# Editing a nanobody against a Zymobacter pyrophosphatase

A strand glycine is the most distinctive residue of this site: having no side chain, it leaves room on the surface, with alanine and leucines nearby and acidic loops on either side. The target is a predicted pyrophosphatase from Zymobacter, possibly just one domain of it, and the binder is a 118-residue nanobody. Every structure and outcome here is a computed prediction, untested by experiment.

Target sequence: MGHTMKTNALCKGLALTALLSMAPLAQAAENWFLPQGSLACLTPESFEVQRKLVTQNKHEIAEDCGTTKERFIVNILQYSFFSGSHVKVLENGVELWVFSSTLDK

Starting nanobody: QVQLQESGGGLVQAGGSLRLSCAASGSISSIKRVGWYRQAPGKEREFVAAILRADYTIYADSVKGRFTISRDNAKNTVYLQMNSLKPEDTAVYYCAVIDVQNLGPLYWGQGTQVTVSS

A model of the two together, with the target as the first chain:
């Protein structure tokens, strides 16, 4: 739903149009996988807490984060090498924030 | 085990409003995370909205600005206020406990039908 919505609204489309889109291109909705046992968070804020815990070599799991009990098929909504990828689970539409290194092709 | 019961569905004209309720019962006094999902005929069930701890709310893009999820902890009930309804909102609506370990819905309700006519 609306992955490429940004073509944006705010412009009247004129000379400024070129807006923008960083939209990727290529956003072929490519299937990726989130393996069983992956650490994932329900909100970007909880992911930041979790990332800091991991960076500090702490093993606790932040609130609103957990480890997956099965493998999920996901689409990447936004990739980020440093701050975690935002993905959508195809089966149920739930959005997660995960470490980008966890995603498997 | 948790038991969830949805109510408040019905037939409404486009542009109208409905409020769905999800009442939880059983031994759960601290349901922290509840989501609404919907399934139209022939389609996969899709996420609509969720309310987490501290009333943090999440909405699918298709419903942002039109739907509002809220919680009354004293009644152990979560509500979905649906405004500006469109025919595309026609579906069976389910509530579910969101389990962090499954990172998704668990303990589904039975569903309530919402039909939006043009």
């Amino acid at each position: 739903m609306g992955h490429t919505m940004k073509t944006n609204a705010l412009c009247k489309g004129l000379a400024l149009t070129a807006l923008l889109s960083m939209a990727p291109l290529a956003q072929a909705a490519e299937n990726w996988f989130l393996p069983q046992g992956s650490l994932a968070c329900l909100t970007p804020e909880s992911f930041e807490v979790q990332r800091k815990l991991v960076t500090q070599n702490k093993h606790e799991i932040a609130e609103d984060c957990g480890t997956t009990k099965e493998r999920f098929i996901v689409n990447i909504l936004q990739y980020s090498f440093f701050s975690g990828s935002h993905v959508k689970v195809l089966e149920n539409g739930v959005e997660l924030w995960v470490f980008s290194s966890t995603l498997d092709k | 085990q948790v038991q969830l019961q949805e109510s408040g569905g019905g037939l409404v004209q486009a542009g109208g409003s409905l409020r769905l309720s999800c009442a939880a019962s059983g031994s759960i006094s601290s349901i922290k995370r509840v989501g609404w999902y919907r399934q139209a005929p022939g389609k996969e069930r899709e996420f609509v909205a969720a309310i987490l701890r501290a009333d943090y709310t999440i909405y699918a893009d298709s419903v942002k600005g039109r739907f509002t999820i809220s919680r009354d902890n004293a009644k152990n009930t979560v509500y979905l206020q649906m405004n500006s309804l469109k025919p595309e909102d026609t579906a069976v609506y389910y509530c579910a406990v969101i389990d962090v370990q499954n990172l998704g819905p668990l303990y589904w309700g039975q569903g309530t039908q919402v039909t939006v006519s043009s």

Numbering runs sequentially along each chain, with no antibody scheme. At the start, the binder's CDR3 lays Leu103 over that glycine, the target's Gly66, with Val100 alongside. The binder's Arg33 and Arg53 form salt bridges with the target's Asp64 and Glu63, respectively. Each step edits the incumbent, the best design so far, and is judged against it.

1. When you put Leu103 to Tyr into the binder, predicted affinity for the target falls. The leucine rests on the target's Ala40, Leu42, Gly66, Thr68 and Leu96, a largely nonpolar patch, whereas the tyrosine variant has no reliable pose. A hydroxyl on the end of a rigid ring may be hard to accommodate there. Leu103 stays.

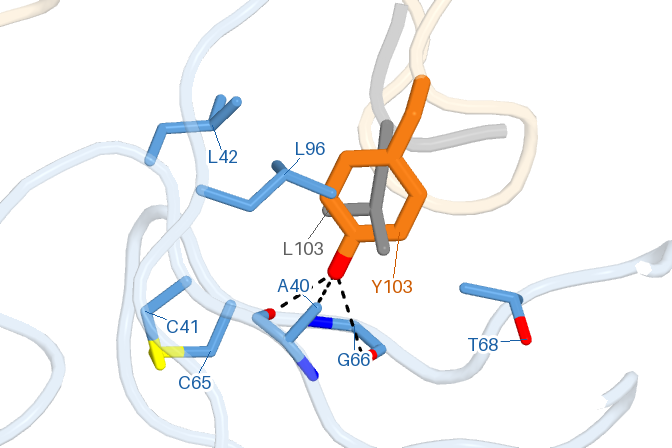
Leu103 to Tyr near the target's Leu42, Gly66 and Leu96, with the old side chain gray, the new one orange and target residues blue. Each close-up shows one of several predicted models, with close polar atoms joined by dashes; the text goes by what most predictions agree on, which may be fewer bonds.

2. Incorporating Tyr56 to Gln in CDR2 is predicted to leave affinity about the same. The tyrosine lies against the target's Thr43 and hydrogen bonds to Glu45, while glutamine only grazes Thr43 and Asp64. Since those contacts go at no clear cost, they probably contribute little. The incumbent keeps Tyr56.

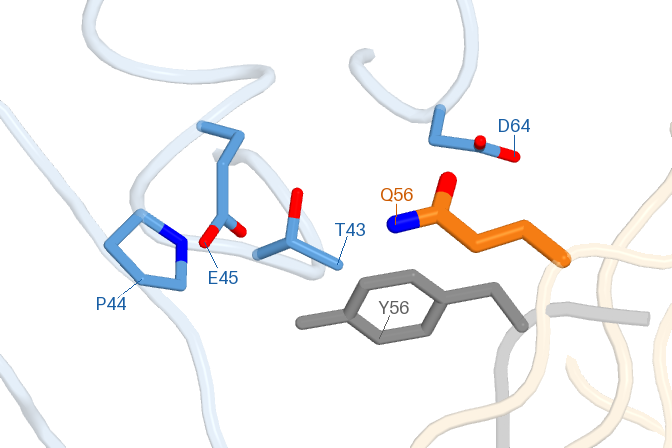
Tyr56 to Gln, with the target's Thr43, Glu45 and Asp64.

3. If Leu52 to Gly is made, binding to the target is likely to be poorer. This CDR2 leucine leans on the target's Asp64, and without it the model cannot place the binder with confidence. Glycine removes the packing surface and loosens the backbone, either of which could matter. Leu52 is retained.

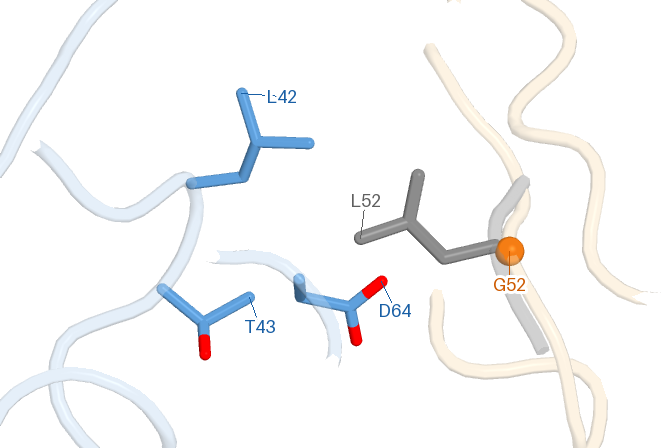
Leu52 to Gly, laid onto the earlier pose beside the target's Leu42, Thr43 and Asp64.

4. The modelled interface after Ile58 to Gly and Ile98 to Gly is plausibly less stable. Ile58 in CDR2 contacts the target's Thr43, and Ile98 in CDR3 just brushes Leu42. The variant yields no dependable pose. Stripping these branched side chains could weaken the loops' own support as well as the interface, and the blame cannot be divided. Neither edit is kept.

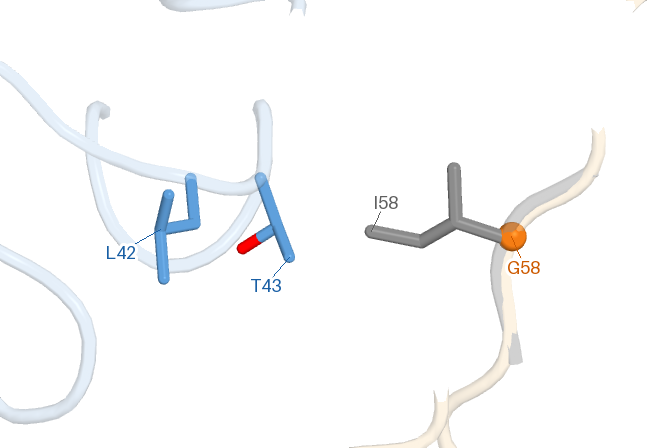
Ile58 to Gly, laid onto the earlier pose beside the target's Leu42 and Thr43.

5. When Asp99 to Leu and Val100 to Arg are introduced into the incumbent's CDR3, predicted binding is weakened. Asp99 has no consistent partner on the target, but Val100 sits against the target's Asp64 and Cys65. Arginine might seem suited to this acidic neighbourhood, yet no convincing pose emerges. It may be too long for the valine's space, or Asp99 may help shape the loop. Both edits are dropped.

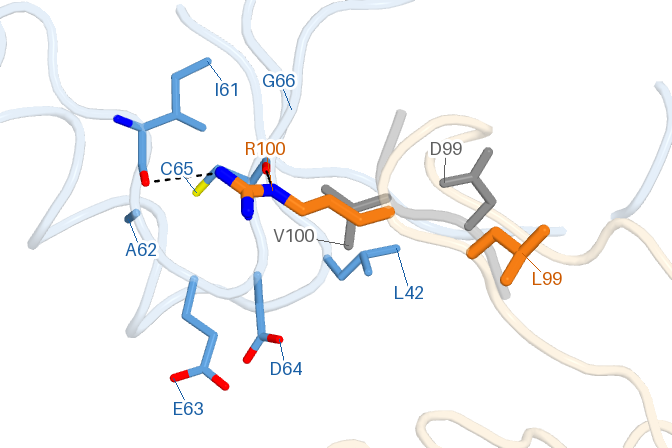
Val100 to Arg and Asp99 to Leu, with the target's Leu42, Glu63, Asp64 and Cys65.

6. Against the target, the Gly104 to Ala variant is predicted to perform better than the incumbent. The direct contacts hardly explain it: glycine skims the target's Asn92 and Val94, and alanine skims Phe72 and Asn92. Nearby in CDR3, however, Gln101 gains a main-chain hydrogen bond with the target's Thr67, and Leu103 now packs on that threonine. The methyl group may steady the loop against the strand. Ala104 is carried forward.

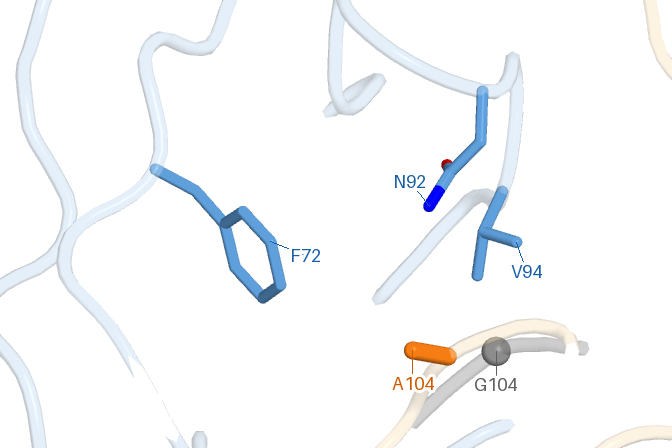
Gly104 to Ala, with the target's Phe72, Asn92 and Val94.

7. When you put Val100 to Phe into the binder, computed affinity falls sharply. The valine now nestles against the target's Leu42, Asp64 and Cys65, and with phenylalanine the placement becomes uncertain. Both side chains are hydrophobic, so size or shape is the likely problem, as it may have been for arginine. Val100 stays.

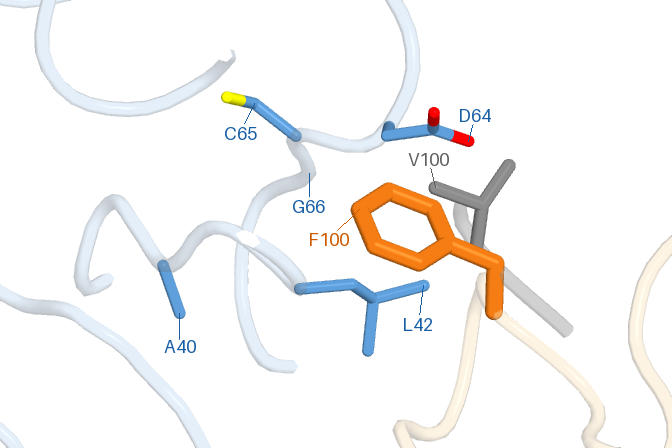
Val100 to Phe, with the target's Leu42, Asp64 and Cys65.

8. Incorporating Val100 to Tyr and Leu103 to Asn is expected to reduce affinity greatly. The original pair covers the target's surface around Leu42, Cys65 and Gly66, and the variant finds no trustworthy pose. Tyrosine brings back the bulk of the previous step, while asparagine offers a polar amide to a nonpolar patch. Either could be enough, and the incumbent stands.

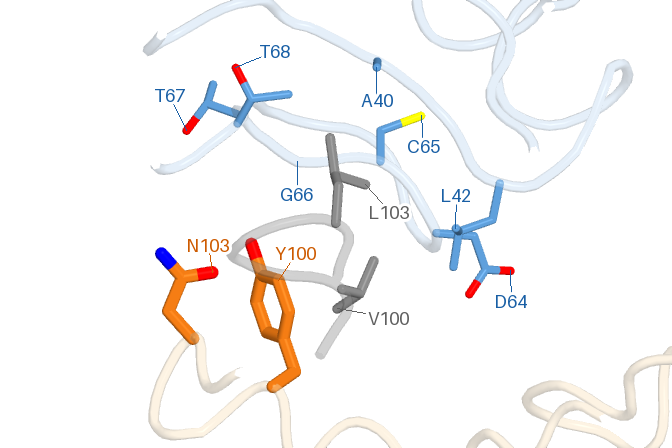
Leu103 to Asn and Val100 to Tyr, laid onto the earlier pose by the target's Leu42, Cys65 and Gly66.

9. If Ala54 to Ser and Ile58 to Met are made in CDR2, binding is predicted to be better. Neither alanine nor serine at 54 touches the target consistently. At 58, the longer, more flexible methionine trades the target's Thr43 for Trp97, whose ring is a good partner for a sulfur-bearing chain. The binder's Trp108 also gains contact with the target's Asn92, while Arg53 stops packing on Glu63. Methionine offers the more visible explanation, but it is not tested alone. Both edits enter the incumbent.

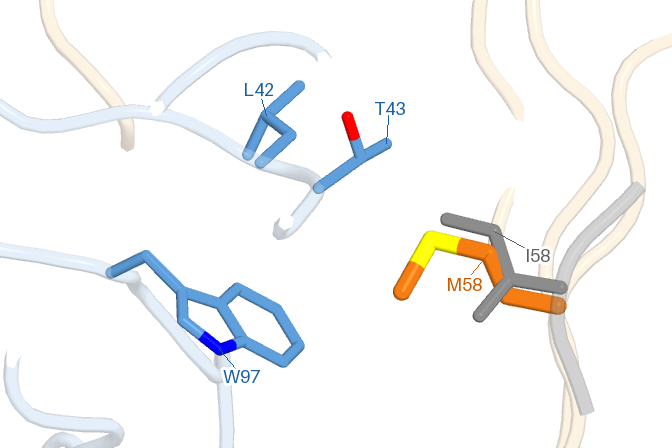
Ile58 to Met, with the target's Leu42, Thr43 and Trp97.

10. The computed interface after Gln101 to Glu and Leu103 to Ile is plausibly less stable. Position 101 loses its main-chain hydrogen bond with the target's Thr67. Isoleucine keeps the target's Ala40, Gly66 and Leu96 but lets go of Leu42 and Thr67. Adding a carboxylate near an acidic surface may push the loop away, so this pairing says little about isoleucine itself. Neither edit is adopted.

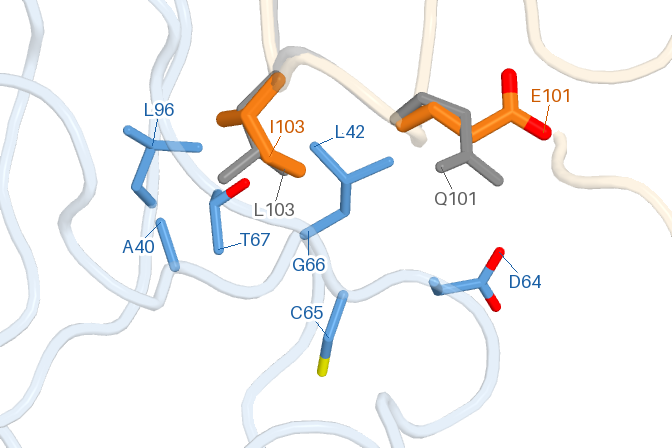
Leu103 to Ile and Gln101 to Glu, with the target's Leu42, Gly66, Thr67 and Leu96.

11. When Tyr56 to Asn, Leu103 to Phe and Pro105 to Lys are introduced into the incumbent, predicted binding is improved. The pose shifts. Where Pro105 lay on the target's Asn92 and Val94, lysine forms salt bridges with Glu70 and Glu91 and packs on Phe72 and Glu91. Phe103 holds the target's Ala40, Leu42 and Gly66 and adds Cys65, giving up Thr67 and Leu96. Asn56 loses the tyrosine's hold on the target's Thr43 and Glu45. Elsewhere the binder's Lys32 and Ser54 engage the target's Glu63 and Leu52 reaches Leu42, while Arg33 loses its salt bridge and framework Tyr37 its packing. The lysine's charge pairing is an attractive explanation, though no edit is isolated. All three are carried forward.

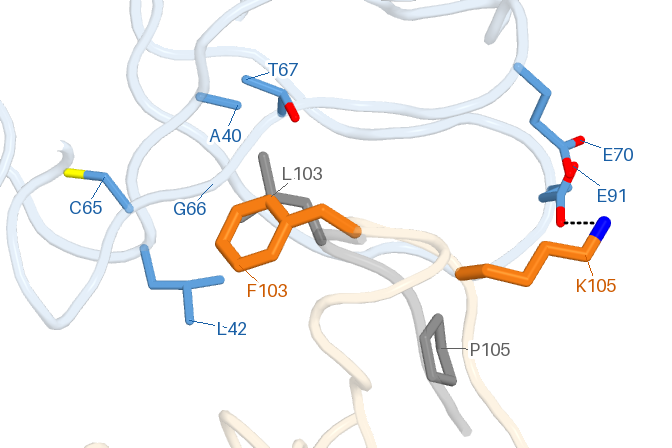
Leu103 to Phe and Pro105 to Lys, with the target's Leu42, Gly66, Glu70 and Glu91.

12. Against the target, the variant with Arg53 to Asp, Ser54 to Leu and Ala104 to Gly is predicted to perform far worse than the incumbent. Asp53 puts a negative charge beside the target's Glu63, which arginine only grazed. Leu54 forfeits the serine's packing on Glu63 and its hydrogen bond to Asp64. Gly104 keeps a backbone hydrogen bond to the target's Asn92 but loses the methyl contact with Phe72 and Leu96. Each could hurt, and new salt bridges from the binder's Arg33 apparently cannot compensate. All three are discarded.

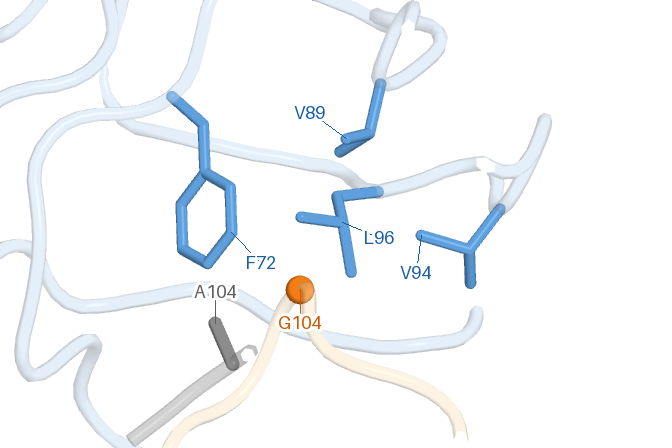
Ala104 to Gly, with the target's Phe72, Val89, Val94 and Leu96.

13. When you put Phe103 to Ile into the binder, predicted affinity rises. Isoleucine keeps all the ring's partners, adds the target's Thr67 and Leu96, and makes a main-chain hydrogen bond with Thr67. The binder's Val100 also pairs its backbone with Thr67 and reaches Ile61, and Ser54 gains a backbone hydrogen bond to the target's Asp64. Lys105 gives up its salt bridge to the target's Glu70, and Ala104 leaves Leu96. A compact, beta-branched residue probably lets CDR3 lie closer along the strand. Unlike in step 10, isoleucine arrives alone and into the shifted pose, and it is kept.

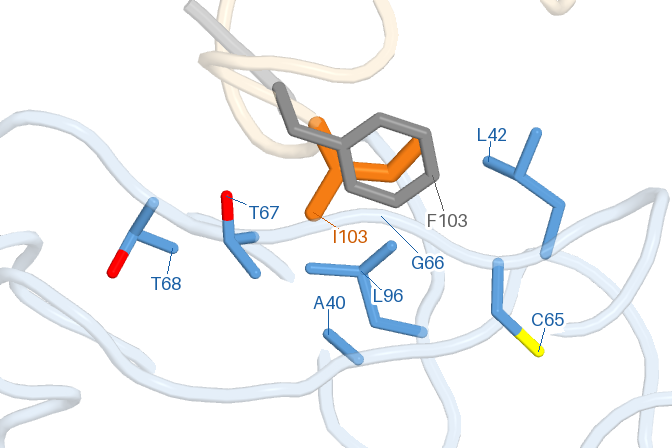
Phe103 to Ile, with the target's Ala40, Leu42, Gly66, Thr67 and Leu96.

14. Incorporating Leu52 to Ile, Arg53 to His and Leu106 to Met is predicted to reduce affinity substantially. Ile52 keeps the target's Asp64 but loses Leu42. His53 gains packing and a hydrogen bond with Glu63, and Met106 covers the target's Asn92 and Val94 as leucine did. Meanwhile the binder's Val100 leaves the target's Ile61, Ile103 leaves Leu96, and Ser54 loses its backbone bond to Asp64. The histidine's gain may come at the expense of the wider fit. The incumbent is unchanged.

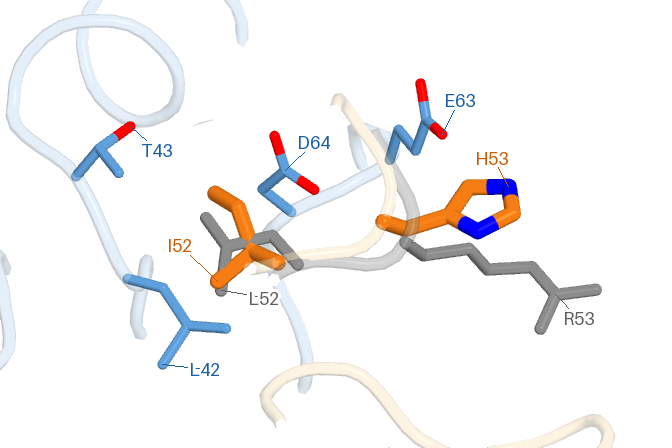
Leu52 to Ile and Arg53 to His, with the target's Leu42, Glu63 and Asp64.

15. If Leu52 to Tyr and Ser54 to Lys are made, modelled binding is likely to be much poorer. Tyr52 adds the target's Thr43 to the leucine's contacts, and Lys54 swaps the serine's hydrogen bonds to Asp64 for a salt bridge with Glu63. The binder's Arg33 also regains the target's Asp64, but Lys32 loses its bond to the Glu63 backbone, and Ile98 and Val100 leave Val94 and Ile61. The larger side chains may prop the binder away from its closer fit. Neither is kept.

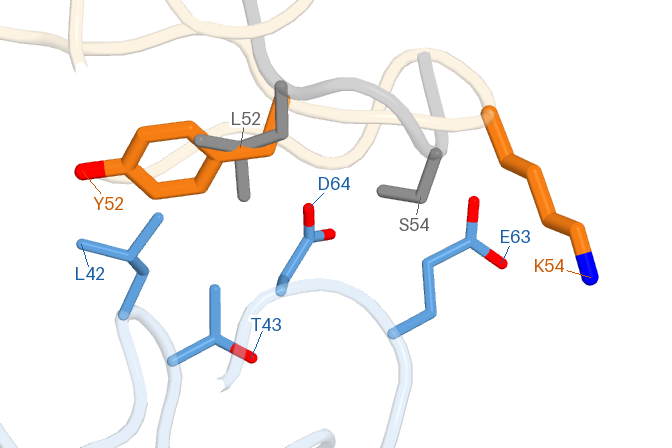
Leu52 to Tyr and Ser54 to Lys, with the target's Leu42, Thr43, Glu63 and Asp64.

16. The predicted interface after Arg33 to Leu in CDR1 is plausibly less stable. Arginine only brushes the target's Leu42 and Val94, whereas leucine packs properly on Leu42. Yet the binder's Val100 loses the target's Ile61 and its main-chain bond with Thr67, and Ser54 loses its backbone bond to Asp64. Arginine may support the neighbouring loops or provide useful charge near an acidic surface, so its direct contacts could understate its role. Arg33 stays.

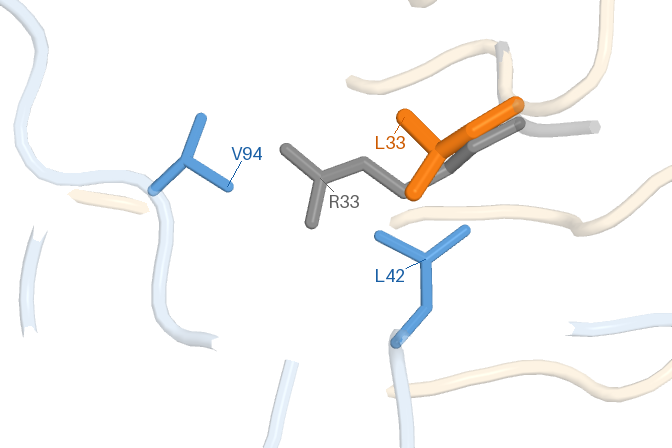
Arg33 to Leu, with the target's Leu42 and Val94.

17. When Ile103 to Leu is introduced into the incumbent, computed binding is weakened. Leucine keeps the main-chain bond with the target's Thr67 and most of the packing, trading contact with Thr67 for Cys41. Further off, the binder's Val100 again leaves the target's Ile61, and Ser54 loses its backbone bond to Asp64. These side chains are isomers, so the branch point, more than size, seems to set how the loop sits. Ile103 remains.

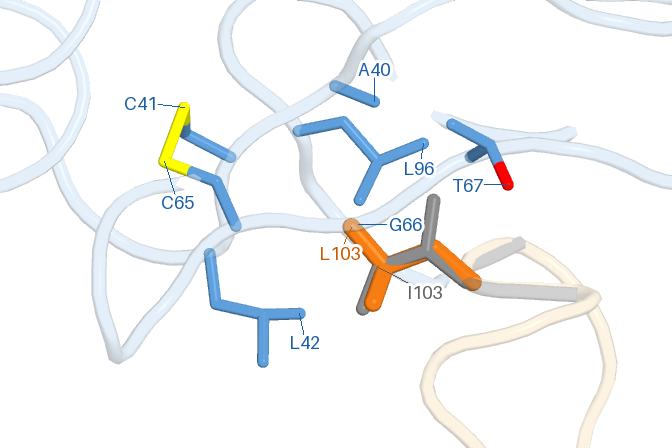
Ile103 to Leu, with the target's Cys41, Leu42, Gly66, Thr67 and Leu96.

18. Against the target, the variant with Asn56 to Ser and Leu106 to Ile is predicted to perform worse than the incumbent. Ser56 loses a marginal touch on the target's Thr43, and Ile106 packs on Asn92 and Val94 just as leucine does. Those local contacts explain little. The binder's Val100 and Ile103 lose the target's Ile61 and Ala40, respectively, which suggests CDR3 has moved a little. Both edits are dropped.

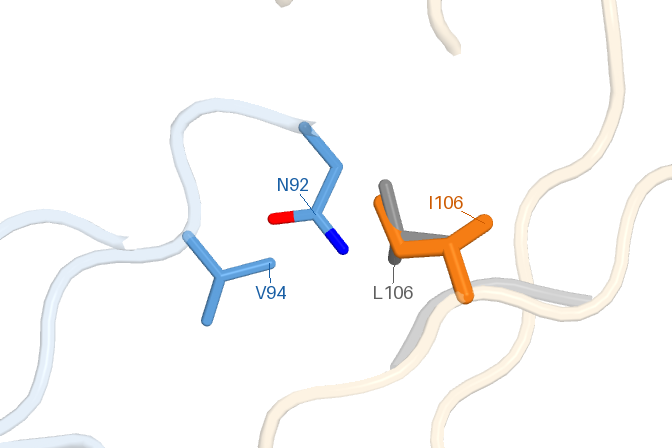
Leu106 to Ile, with the target's Asn92 and Val94.

The best design overall is the one from step 13, carrying Ser54, Asn56, Met58, Ile103, Ala104 and Lys105. Its interface is modelled with confidence, and it is predicted to bind far better than the starting nanobody.

Final sequence: QVQLQESGGGLVQAGGSLRLSCAASGSISSIKRVGWYRQAPGKEREFVAAILRSDNTMYADSVKGRFTISRDNAKNTVYLQMNSLKPEDTAVYYCAVIDVQNIAKLYWGQGTQVTVSS

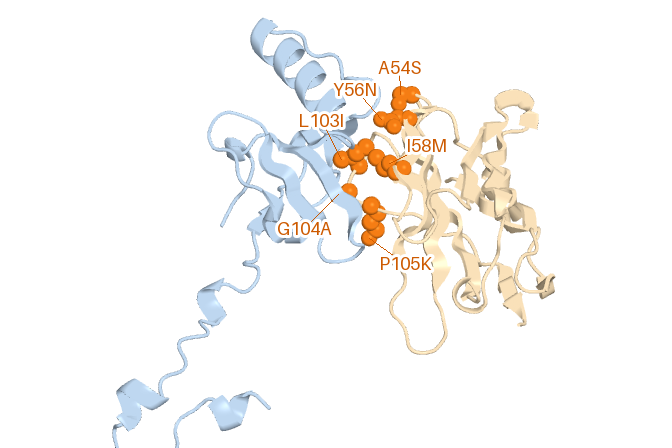
The whole final complex, with the target pale blue, the binder pale orange and side chains that differ from the start as orange spheres.

For this target, the predictions favor a CDR3 lying close along the strand, with the backbones of the binder's Val100, Asn102 and Ile103 hydrogen bonded to the target's Thr67. Position 100 wants a small hydrophobic side chain such as valine. Position 103 wants a nonpolar one over the target's Ala40, Leu42, Gly66 and Leu96, and in the final pose isoleucine beats both leucine and phenylalanine. Alanine is preferred to glycine at 104.

Around that core, the favored binder sets Lys105 against the target's Phe72 and Glu91, Asn102 against Lys69 and Glu70, and Ile98 and Leu106 against Val94. On the other flank, Leu52 covers the target's Leu42 and Asp64, while Lys32 and a small, polar Ser54 hydrogen bond to the loop around Glu63 and Asp64. Arg33 is worth keeping despite its light contact, whereas position 56 appears to matter less.

The predictions disfavor bulk at 100, tyrosine at 103 and glycine at 52. From combined edits, and so less certainly, they also disfavor asparagine at 103, large residues at 54, and acids at 53 or 101. An extra salt bridge or hydrophobic contact is unlikely to pay if it unseats CDR3 from the strand.